# Varying a helical minibinder against UPF0125 protein CBR65_16870

A phenylalanine sits in a loop of the gammaproteobacterial UPF0125 protein CBR65_16870, beside strands bearing small hydrophobic and charged side chains. A 77-residue minibinder was modelled against this site. Every structure and binding outcome here was computed, and none was measured.

Target sequence: MADFDLITVEVAYALPHQQKIIELLVEPGTTALQAVERSGIVKIFPEIEITSARMGIFGQALGTKGLNPPDTYELHPGDRVEIYRPLKSDPKEARRKRAEKTKEADTGD

Starting binder: SERERRRRFERRVFAPMRLVAAVTDRARDEIDAEIRRVRARGGGRRNRRRVRELQALKRAVGTVRLILMAQLQGLIQ

The two are predicted to dock like this:
């Protein structure tokens, strides 16, 4: 359809010494996850695991407190999707991460 | 000791991160409330300019939060 209904949104990610904010034009109904995919930000920061990354809109985490998760949250004009870094944790986190990684559905790829 | 190491990270990293989150969450909420109040006054040119200024402030708060959180997280790597 015509491009007259596009909305402006942003996608952002930061490391301690490097950050990027990318502006996009997207159709109404575009989800936060789709905007992240289309932004190219994963090419700039390959450590982002988009299927598991925590994301938010101006500090409000998606998939919590009544907000849709990234794959169903439809963006509004002016929204900024923030991609958050995972926190490093103690040895107990390493054990949980191994258990998660070895889920039955893993591995063909 | 492990207990002292944990207290040091709590004091130097985790507590500051919670503070940044609390302050910037409050700032965002107050900005949103002010935008609603300005829009309720009417859609005139002065009010539209004020909304644009508040939206720019909201973006700036978000940028500061994003950068500060990344820098604080860098202290534990």
């Amino acid at each position: 359809m015509a491009d007259f209904d596009l909305i402006t949104v942003e996608v952002a990610y930061a490391l301690p010494h490097q950050q990027k904010i990318i502006e996009l034009l997207v159709e109404p109904g575009t989800t936060a996850l789709q905007a992240v995919e289309r932004s190219g930000i994963v090419k700039i920061f390959p450590e982002i695991e988009i299927t598991s990354a925590r994301m938010g809109i101006f500090g409000q985490a998606l998939g919590t407190k009544g907000l849709n998760p990234p794959d169903t949250y439809e963006l509004h004009p002016g929204d900024r999707v923030e991609i958050y870094r995972p926190l490093k944790s103690d040895p107990k986190e390493a054990r949980r991460k191994r258990a998660e990684k070895t889920k039955e559905a893993d591995t063909g790829d | 000791s492990e207990r002292e190491r944990r207290r040091r990270f709590e004091r130097r990293v985790f507590a500051p991160m919670r503070l940044v989150a609390a302050v910037t969450d409050r700032a965002r909420d107050e900005i949103d409330a002010e935008i609603r109040r300005v829009r309720a006054r009417g859609g005139g040119r002065r009010n539209r300019r004020r909304v644009r200024e508040l939206q720019a402030l909201k973006r700036a708060v978000g940028t500061v939060r994003l950068i500060l959180m990344a820098q604080l997280q860098g202290l534990i790597q």

At the start, binder R28 in helix 1 lay against target F58 and Q60 and hydrogen-bonded to the F58 backbone. In helix 2, K58 also met target F58, while R59 and T63 hydrogen-bonded to target R80. Binder L66, I67, A70 and Q71 covered target A12 through P16 and Q19, and binder Q73 and Q77 hydrogen-bonded to target R85.

Each variant was built on the working design, the best so far, and compared with it. All changes were to the binder.

## Helix 2 along the target's strands

After R59K and L66F, the binder was predicted to hold the target more loosely than the working design did. Position 59 traded its backbone hydrogen bond to target R80 for a salt bridge with target E10. F66 kept leucine's contacts with target A12, Y13 and A14 and added E82, but binder A70 lost target L15. The bulkier ring may have disturbed the helix's seating.

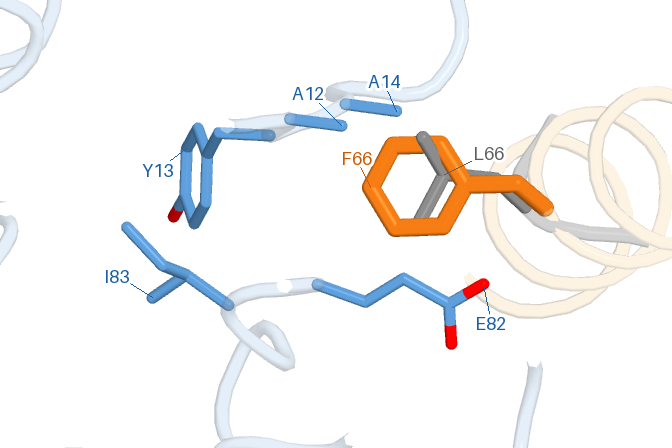
L66F beside target A12, Y13, A14 and E82, with the old side chain gray, the new one orange and target residues blue. Each close-up shows one of several predicted models, with close polar atoms joined by dashes; the text goes by what most predictions agree on, which may be fewer bonds.

With R65T and A70G, the working design remained by far the better predicted binder. The variant had no reliable pose. R65 had only grazed target G59, whereas A70 had rested on target A14 and L15. Glycine removes that methyl group, and both new residues suit helices less well, so either could have contributed.

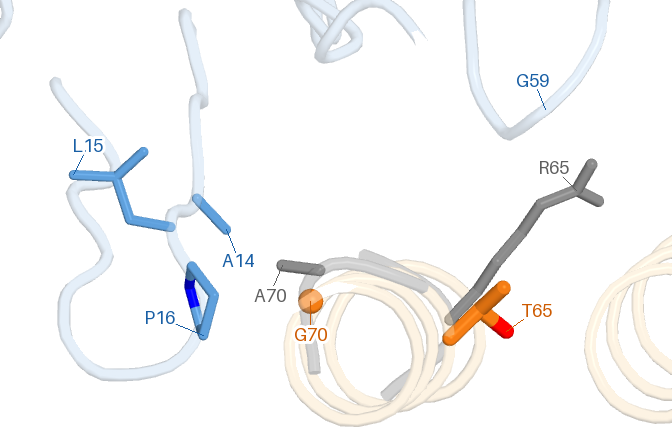
R65T and A70G near target A14, L15, P16 and G59, with the variant laid onto the earlier pose.

The model indicated that R65H and I76T greatly weakened the interface. No dependable placement emerged. R65 had brushed target G59, and I76 target L87 and K88, contacts too faint to explain the loss.

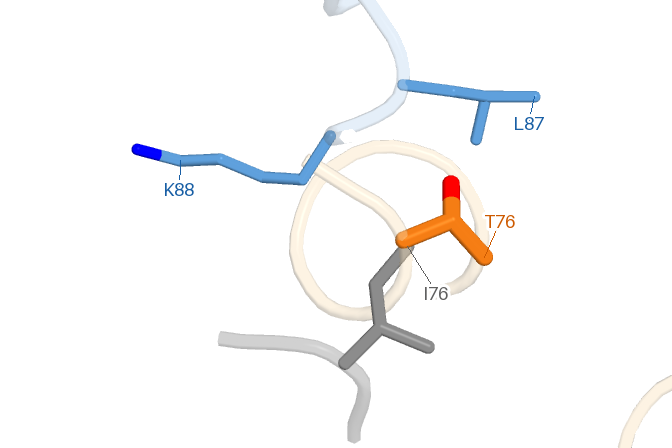
I76T near target L87 and K88, with the variant laid onto the earlier pose.

## Around the target's F58 loop

Applied to the working design, R28K and R59M strongly disfavored predicted binding. The pose became uncertain. Lysine retains R28's charge but lacks the flat guanidinium group, which may have suited target F58 and Q60. R59 had bonded to target R80 through its backbone, which methionine could also do, although it gave up the charge near target E10.

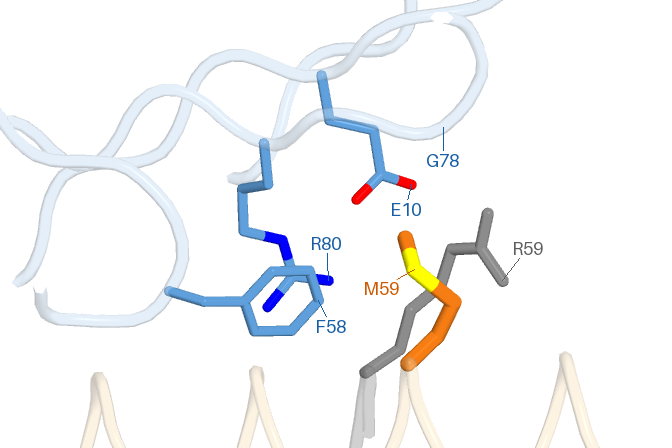
R59M among target E10, F58, G78 and R80.

After D25N and G62F, the binder was predicted to grip the target far more tightly. Position 25 skimmed target G59 before and after. G62 had hardly reached target R80 and E82, but F62 lay against target F58 and G59. The pose shifted, and binder T63 gained target I21. An aromatic ring filling the space above a glycine was the likeliest explanation, though D25N was never tested separately. Both changes entered the working design.

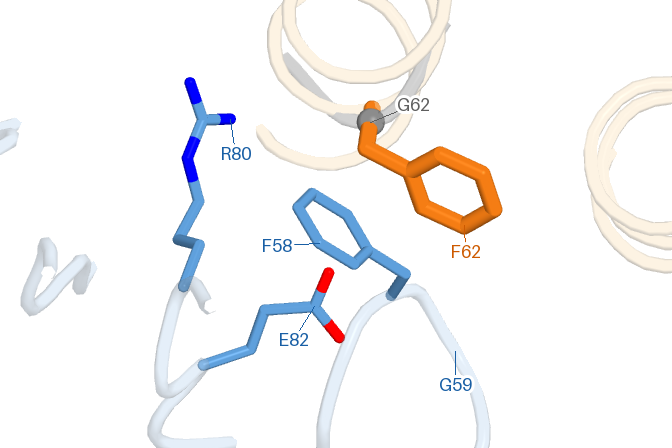
G62F beside target F58, G59, R80 and E82.

## The middle of helix 2

With R59L and L66V, the working design stayed well ahead in predicted binding. The variant could not be placed with confidence. R59 had contacted target F58 and R80, and L66 had covered target A12, Y13 and A14. Valine is shorter and less comfortable in a helix, so it may have fitted the strand poorly, while leucine at 59 removed a charge.

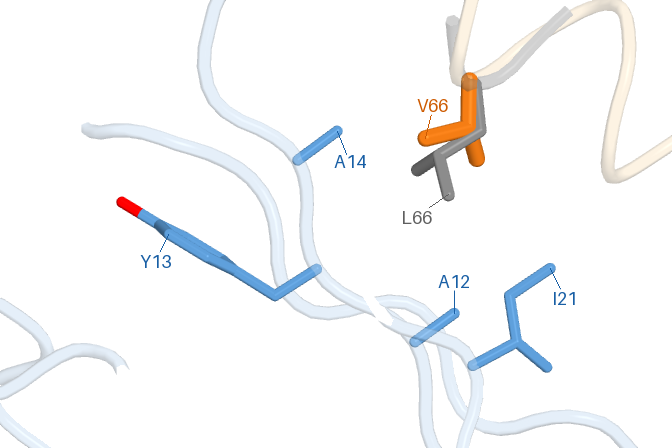
L66V near target A12, Y13, A14 and I21, with the variant laid onto the earlier pose.

According to the model, F62M and A70T weakened the interface severely. M62 kept target F58 but lost G59, and T70 added target P16 to alanine's contacts with A14 and L15. A flexible chain may have replaced the flat ring poorly, or branched threonine may have crowded a spot suited to alanine.

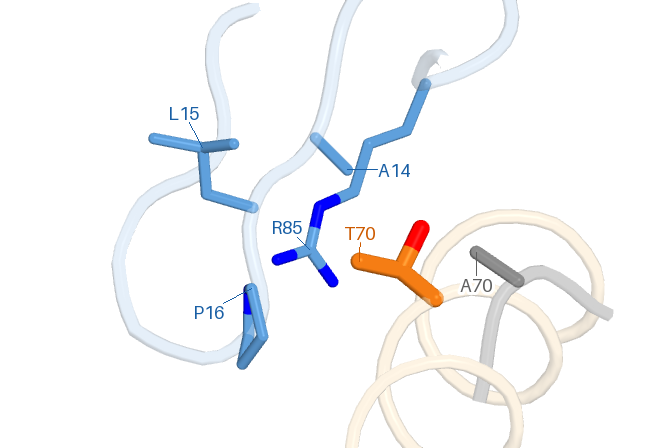
A70T against target A14, L15, P16 and R85.

R6N and K58P together strongly disfavored computed binding. Binder position 6 lost a faint contact with target D90, and P58 still met target F58, as lysine had. In a shifted pose, binder R59 gained a salt bridge to target E10 and a hydrogen bond to the G78 backbone, while binder L66 reached target Y84. Proline lacks the amide hydrogen a helix needs, and distortion of helix 2 plausibly outweighed these gains.

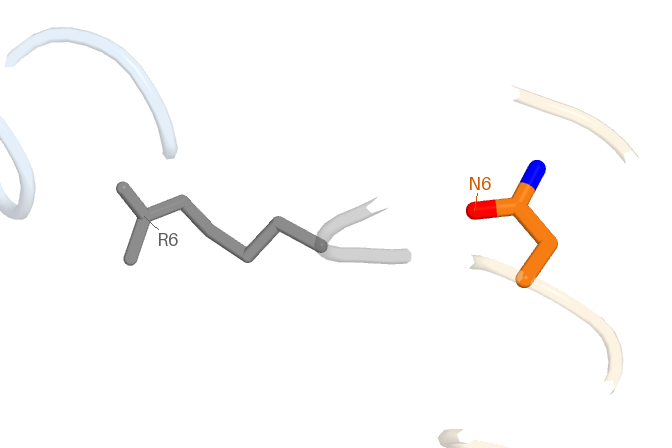
R6N with the old binder laid onto the new pose and no target residue close enough to draw.

After T63Q and L66M, the predicted hold on the target was much looser. No trustworthy pose remained. Threonine had offered a methyl group for target I21 and a hydroxyl for R80, a compact pairing that glutamine may not reproduce. Methionine also put a more flexible chain where leucine had covered target A12 through A14.

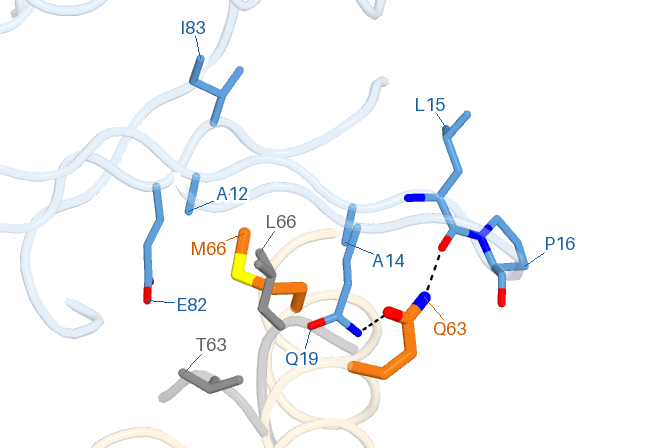
T63Q and L66M with target A12, A14, L15, P16, Q19 and E82.

## Helix 1 and the central contacts

With R28E and T63E, the working design was much the better binder in the prediction. The variant found no convincing pose. Glutamate cannot donate the hydrogen bond R28 had made to the target F58 backbone, and it replaced T63's contacts with target I21 and R80. Both new charges would also lie in the region of acidic target E10 and E82, a possible further cost.

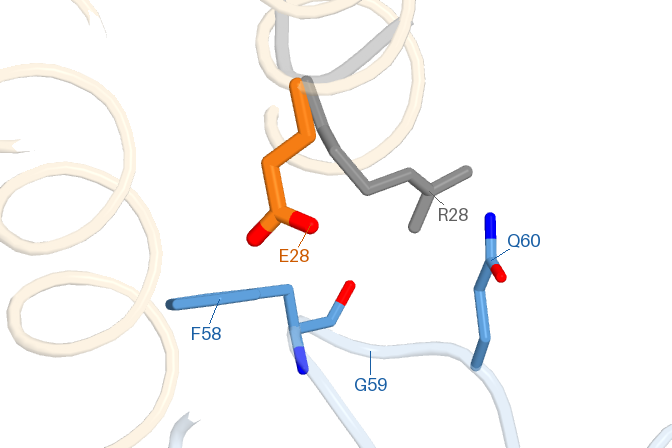
R28E near target F58, G59 and Q60, with the variant laid onto the earlier pose.

The model had E10W and T63Q weakening the interface sharply. The binder took a different pose. Its position 10, previously just within reach of target K88, now met target D5 and P28. Q63 had no lasting contact, abandoning target I21 and R80. This fitted a need for threonine, although tryptophan could itself have drawn the binder elsewhere.

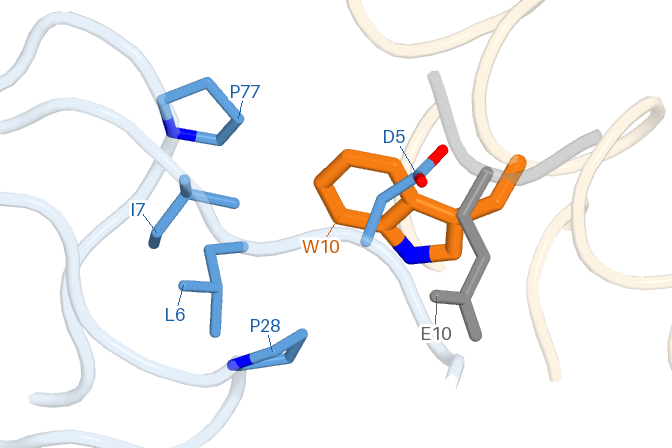
E10W near target D5, L6, I7, P28 and P77, with the old binder laid onto the new pose.

Applied to the working design, F62L and A70G heavily disfavored predicted binding. L62 retained target F58 but not G59, and G70 only skimmed target A14, L15, P16 and R85. As the pose shifted, binder R59 exchanged its bond to target R80 for bonds to E10 and G78, and binder Q73 settled against target R85. Trimming both nonpolar side chains probably left the interface underfilled.

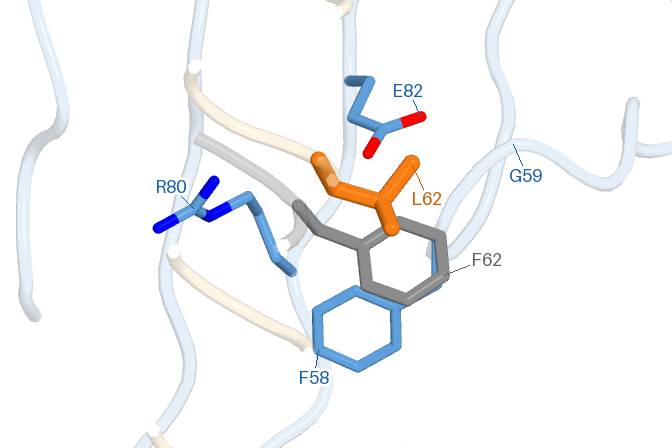
F62L beside target F58, G59, R80 and E82.

After R12A and P16V, the binder was expected to hold the target more tightly. Neither helix 1 position had a steady target contact before or after. The pose shifted and binder F62 lost target G59, so the contacts did not explain the gain. Removing a proline may have regularized helix 1, but that change was not isolated. Both changes were carried forward.

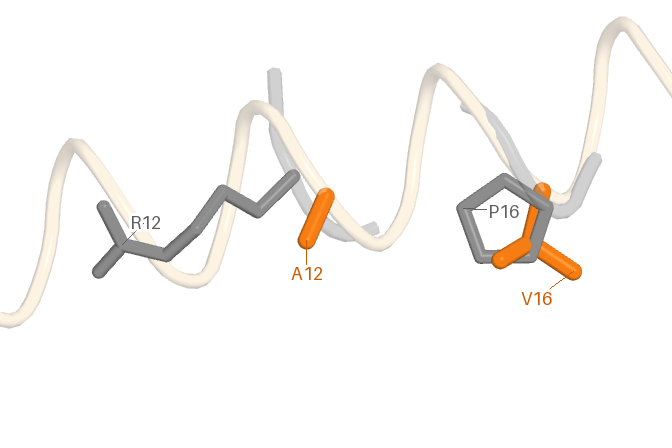
R12A and P16V with the old binder laid onto the new pose and no target residue close enough to draw.

## The edges of the site

With K58S and Q77K, the working design kept a large predicted advantage. Serine lost the contact that lysine's long chain had made with target F58. Q77 had lightly touched target R85, P86 and K88, whereas K77 brought a positive charge close to R85. Lost packing and repulsion could each have mattered, despite binder F62 regaining target G59 and binder L66 regaining target A12 and Y13.

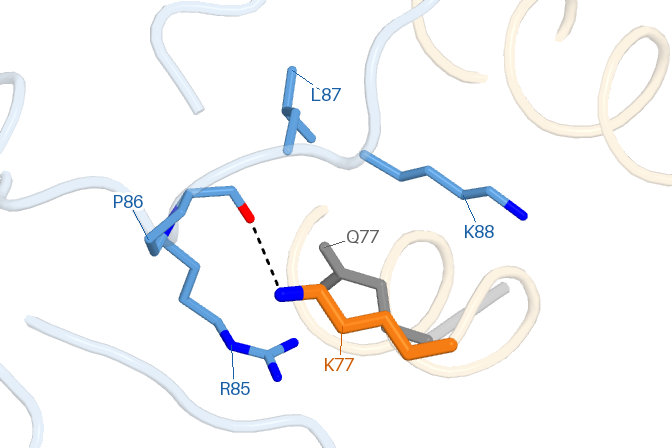
Q77K near target R85, P86, L87 and K88.

In the model, K58Y and Q71W weakened the interface. Y58 still lay against target F58, and W71 merely brushed target P16, as glutamine had, along with H17. Binder R59 gained a hydrogen bond to the target G78 backbone, but binder R28 lost its packing on F58. Tyrosine may have competed with R28 for room.

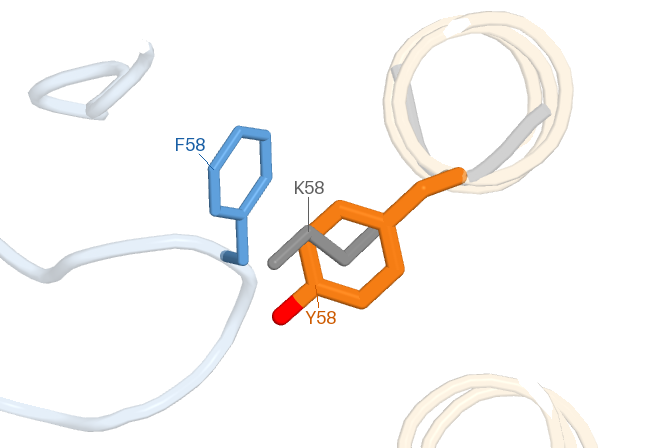
K58Y against target F58.

## Side chains over the loop and strands

R18A and F62W together strongly disfavored modelled binding. Binder position 18 had no persistent target contact in either form. W62 kept target F58, added G59 and E82, and hydrogen-bonded to E82, while binder R28 lost target Q60. The larger ring may have unsettled the fit at the loop, or R18 may have supported the binder's fold.

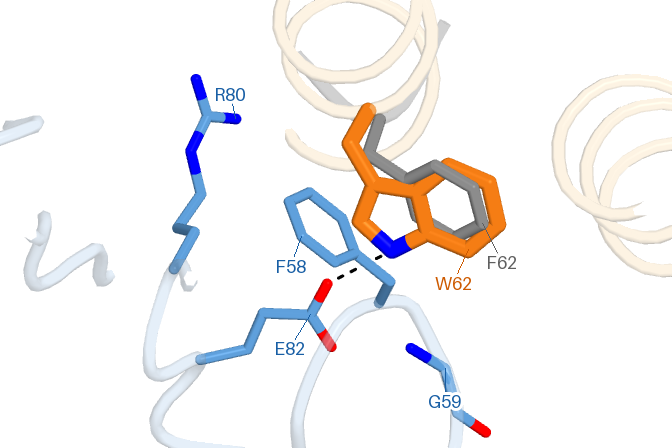
F62W among target F58, G59, R80 and E82.

After A70M and Q77I, the binder was predicted to hold on far more loosely. M70 kept target A14 and L15 and extended to R85. I77 remained marginal, near target R85 and K88 but no longer P86. The contacts showed no clear defect, though methionine may have been too large for the space alanine filled.

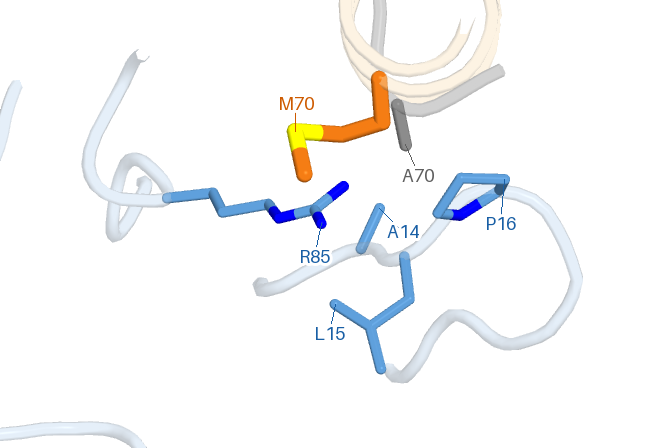
A70M against target A14, L15, P16 and R85.

With R59K and R65M, the working design was still the better predicted binder. K59 preserved arginine's contact with target F58 and backbone bond to R80, adding packing on target E10 and R80 and a salt bridge to E10. Position 65 moved its faint contact from target G59 to E82. Binder F62 regained target G59, and binder L66 target A12 and Y13. These richer contacts left the decline unexplained.

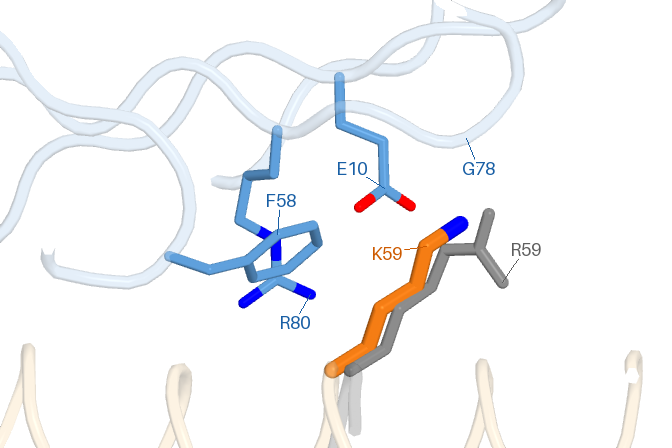
R59K among target E10, F58, G78 and R80.

The model showed E10D and L66W weakening the interface greatly. Binder position 10 remained without steady contact. Leucine had rested on target A14, whereas W66 spread over A12 through A14 and Q19 through I21. Binder T63, I67 and A70 lost target I21, Q19 and A14 respectively, suggesting that tryptophan displaced its neighbors.

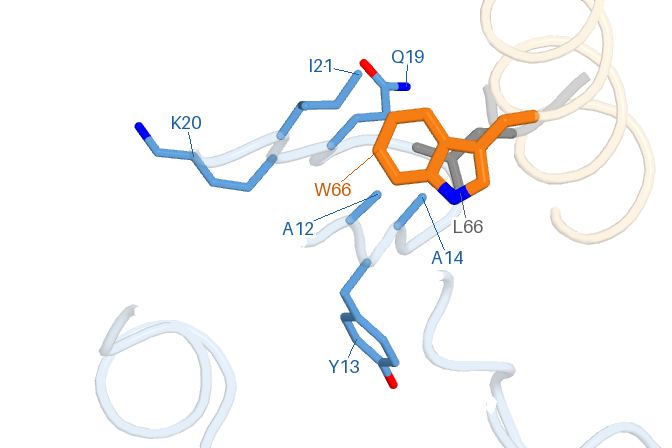
L66W over target A12, Y13, A14, Q19, K20 and I21.

## What the target wants from a binder

The best design carried R12A, P16V, D25N and G62F. It had a confidently modelled interface and was predicted to bind far better than the start.

Final binder: SERERRRRFERAVFAVMRLVAAVTNRARDEIDAEIRRVRARGGGRRNRRRVRELQALKRAVFTVRLILMAQLQGLIQ

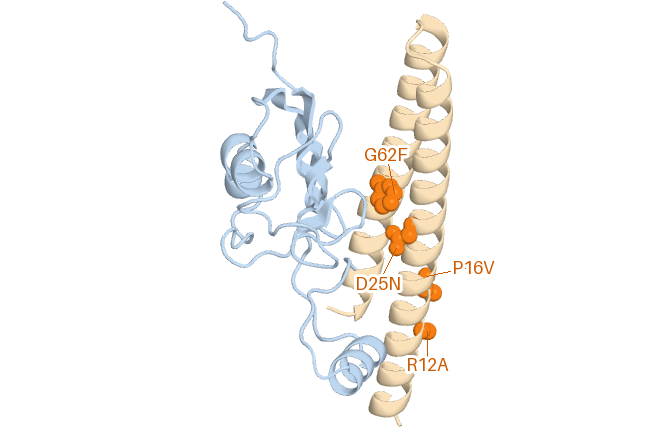
The final complex, with the target pale blue, the binder pale orange and side chains that differ from the start as orange spheres.

The predictions favored surrounding target F58 with a phenylalanine at binder position 62 and the long, basic chains of R28, K58 and R59, with R28 also hydrogen-bonding to the loop's backbone. Over the strands, they favored binder R59's backbone and a compact T63 bonding to target R80, with T63 also meeting target I21. They favored mid-sized aliphatic chains next, L66 on target A14 and I67 on target Q19 (though I67 was never varied), followed by a small A70 on target A14 and L15.

Because changes came in pairs, these preferences remain inferences. The predictions argued against proline within the helices, glycine or larger residues at 70, aromatics at 66, longer polar chains at 63, replacing F62 with either an aliphatic chain or tryptophan, and positive charge beside target R85. Extra contacts, including a salt bridge to target E10, did not by themselves ensure better predicted binding.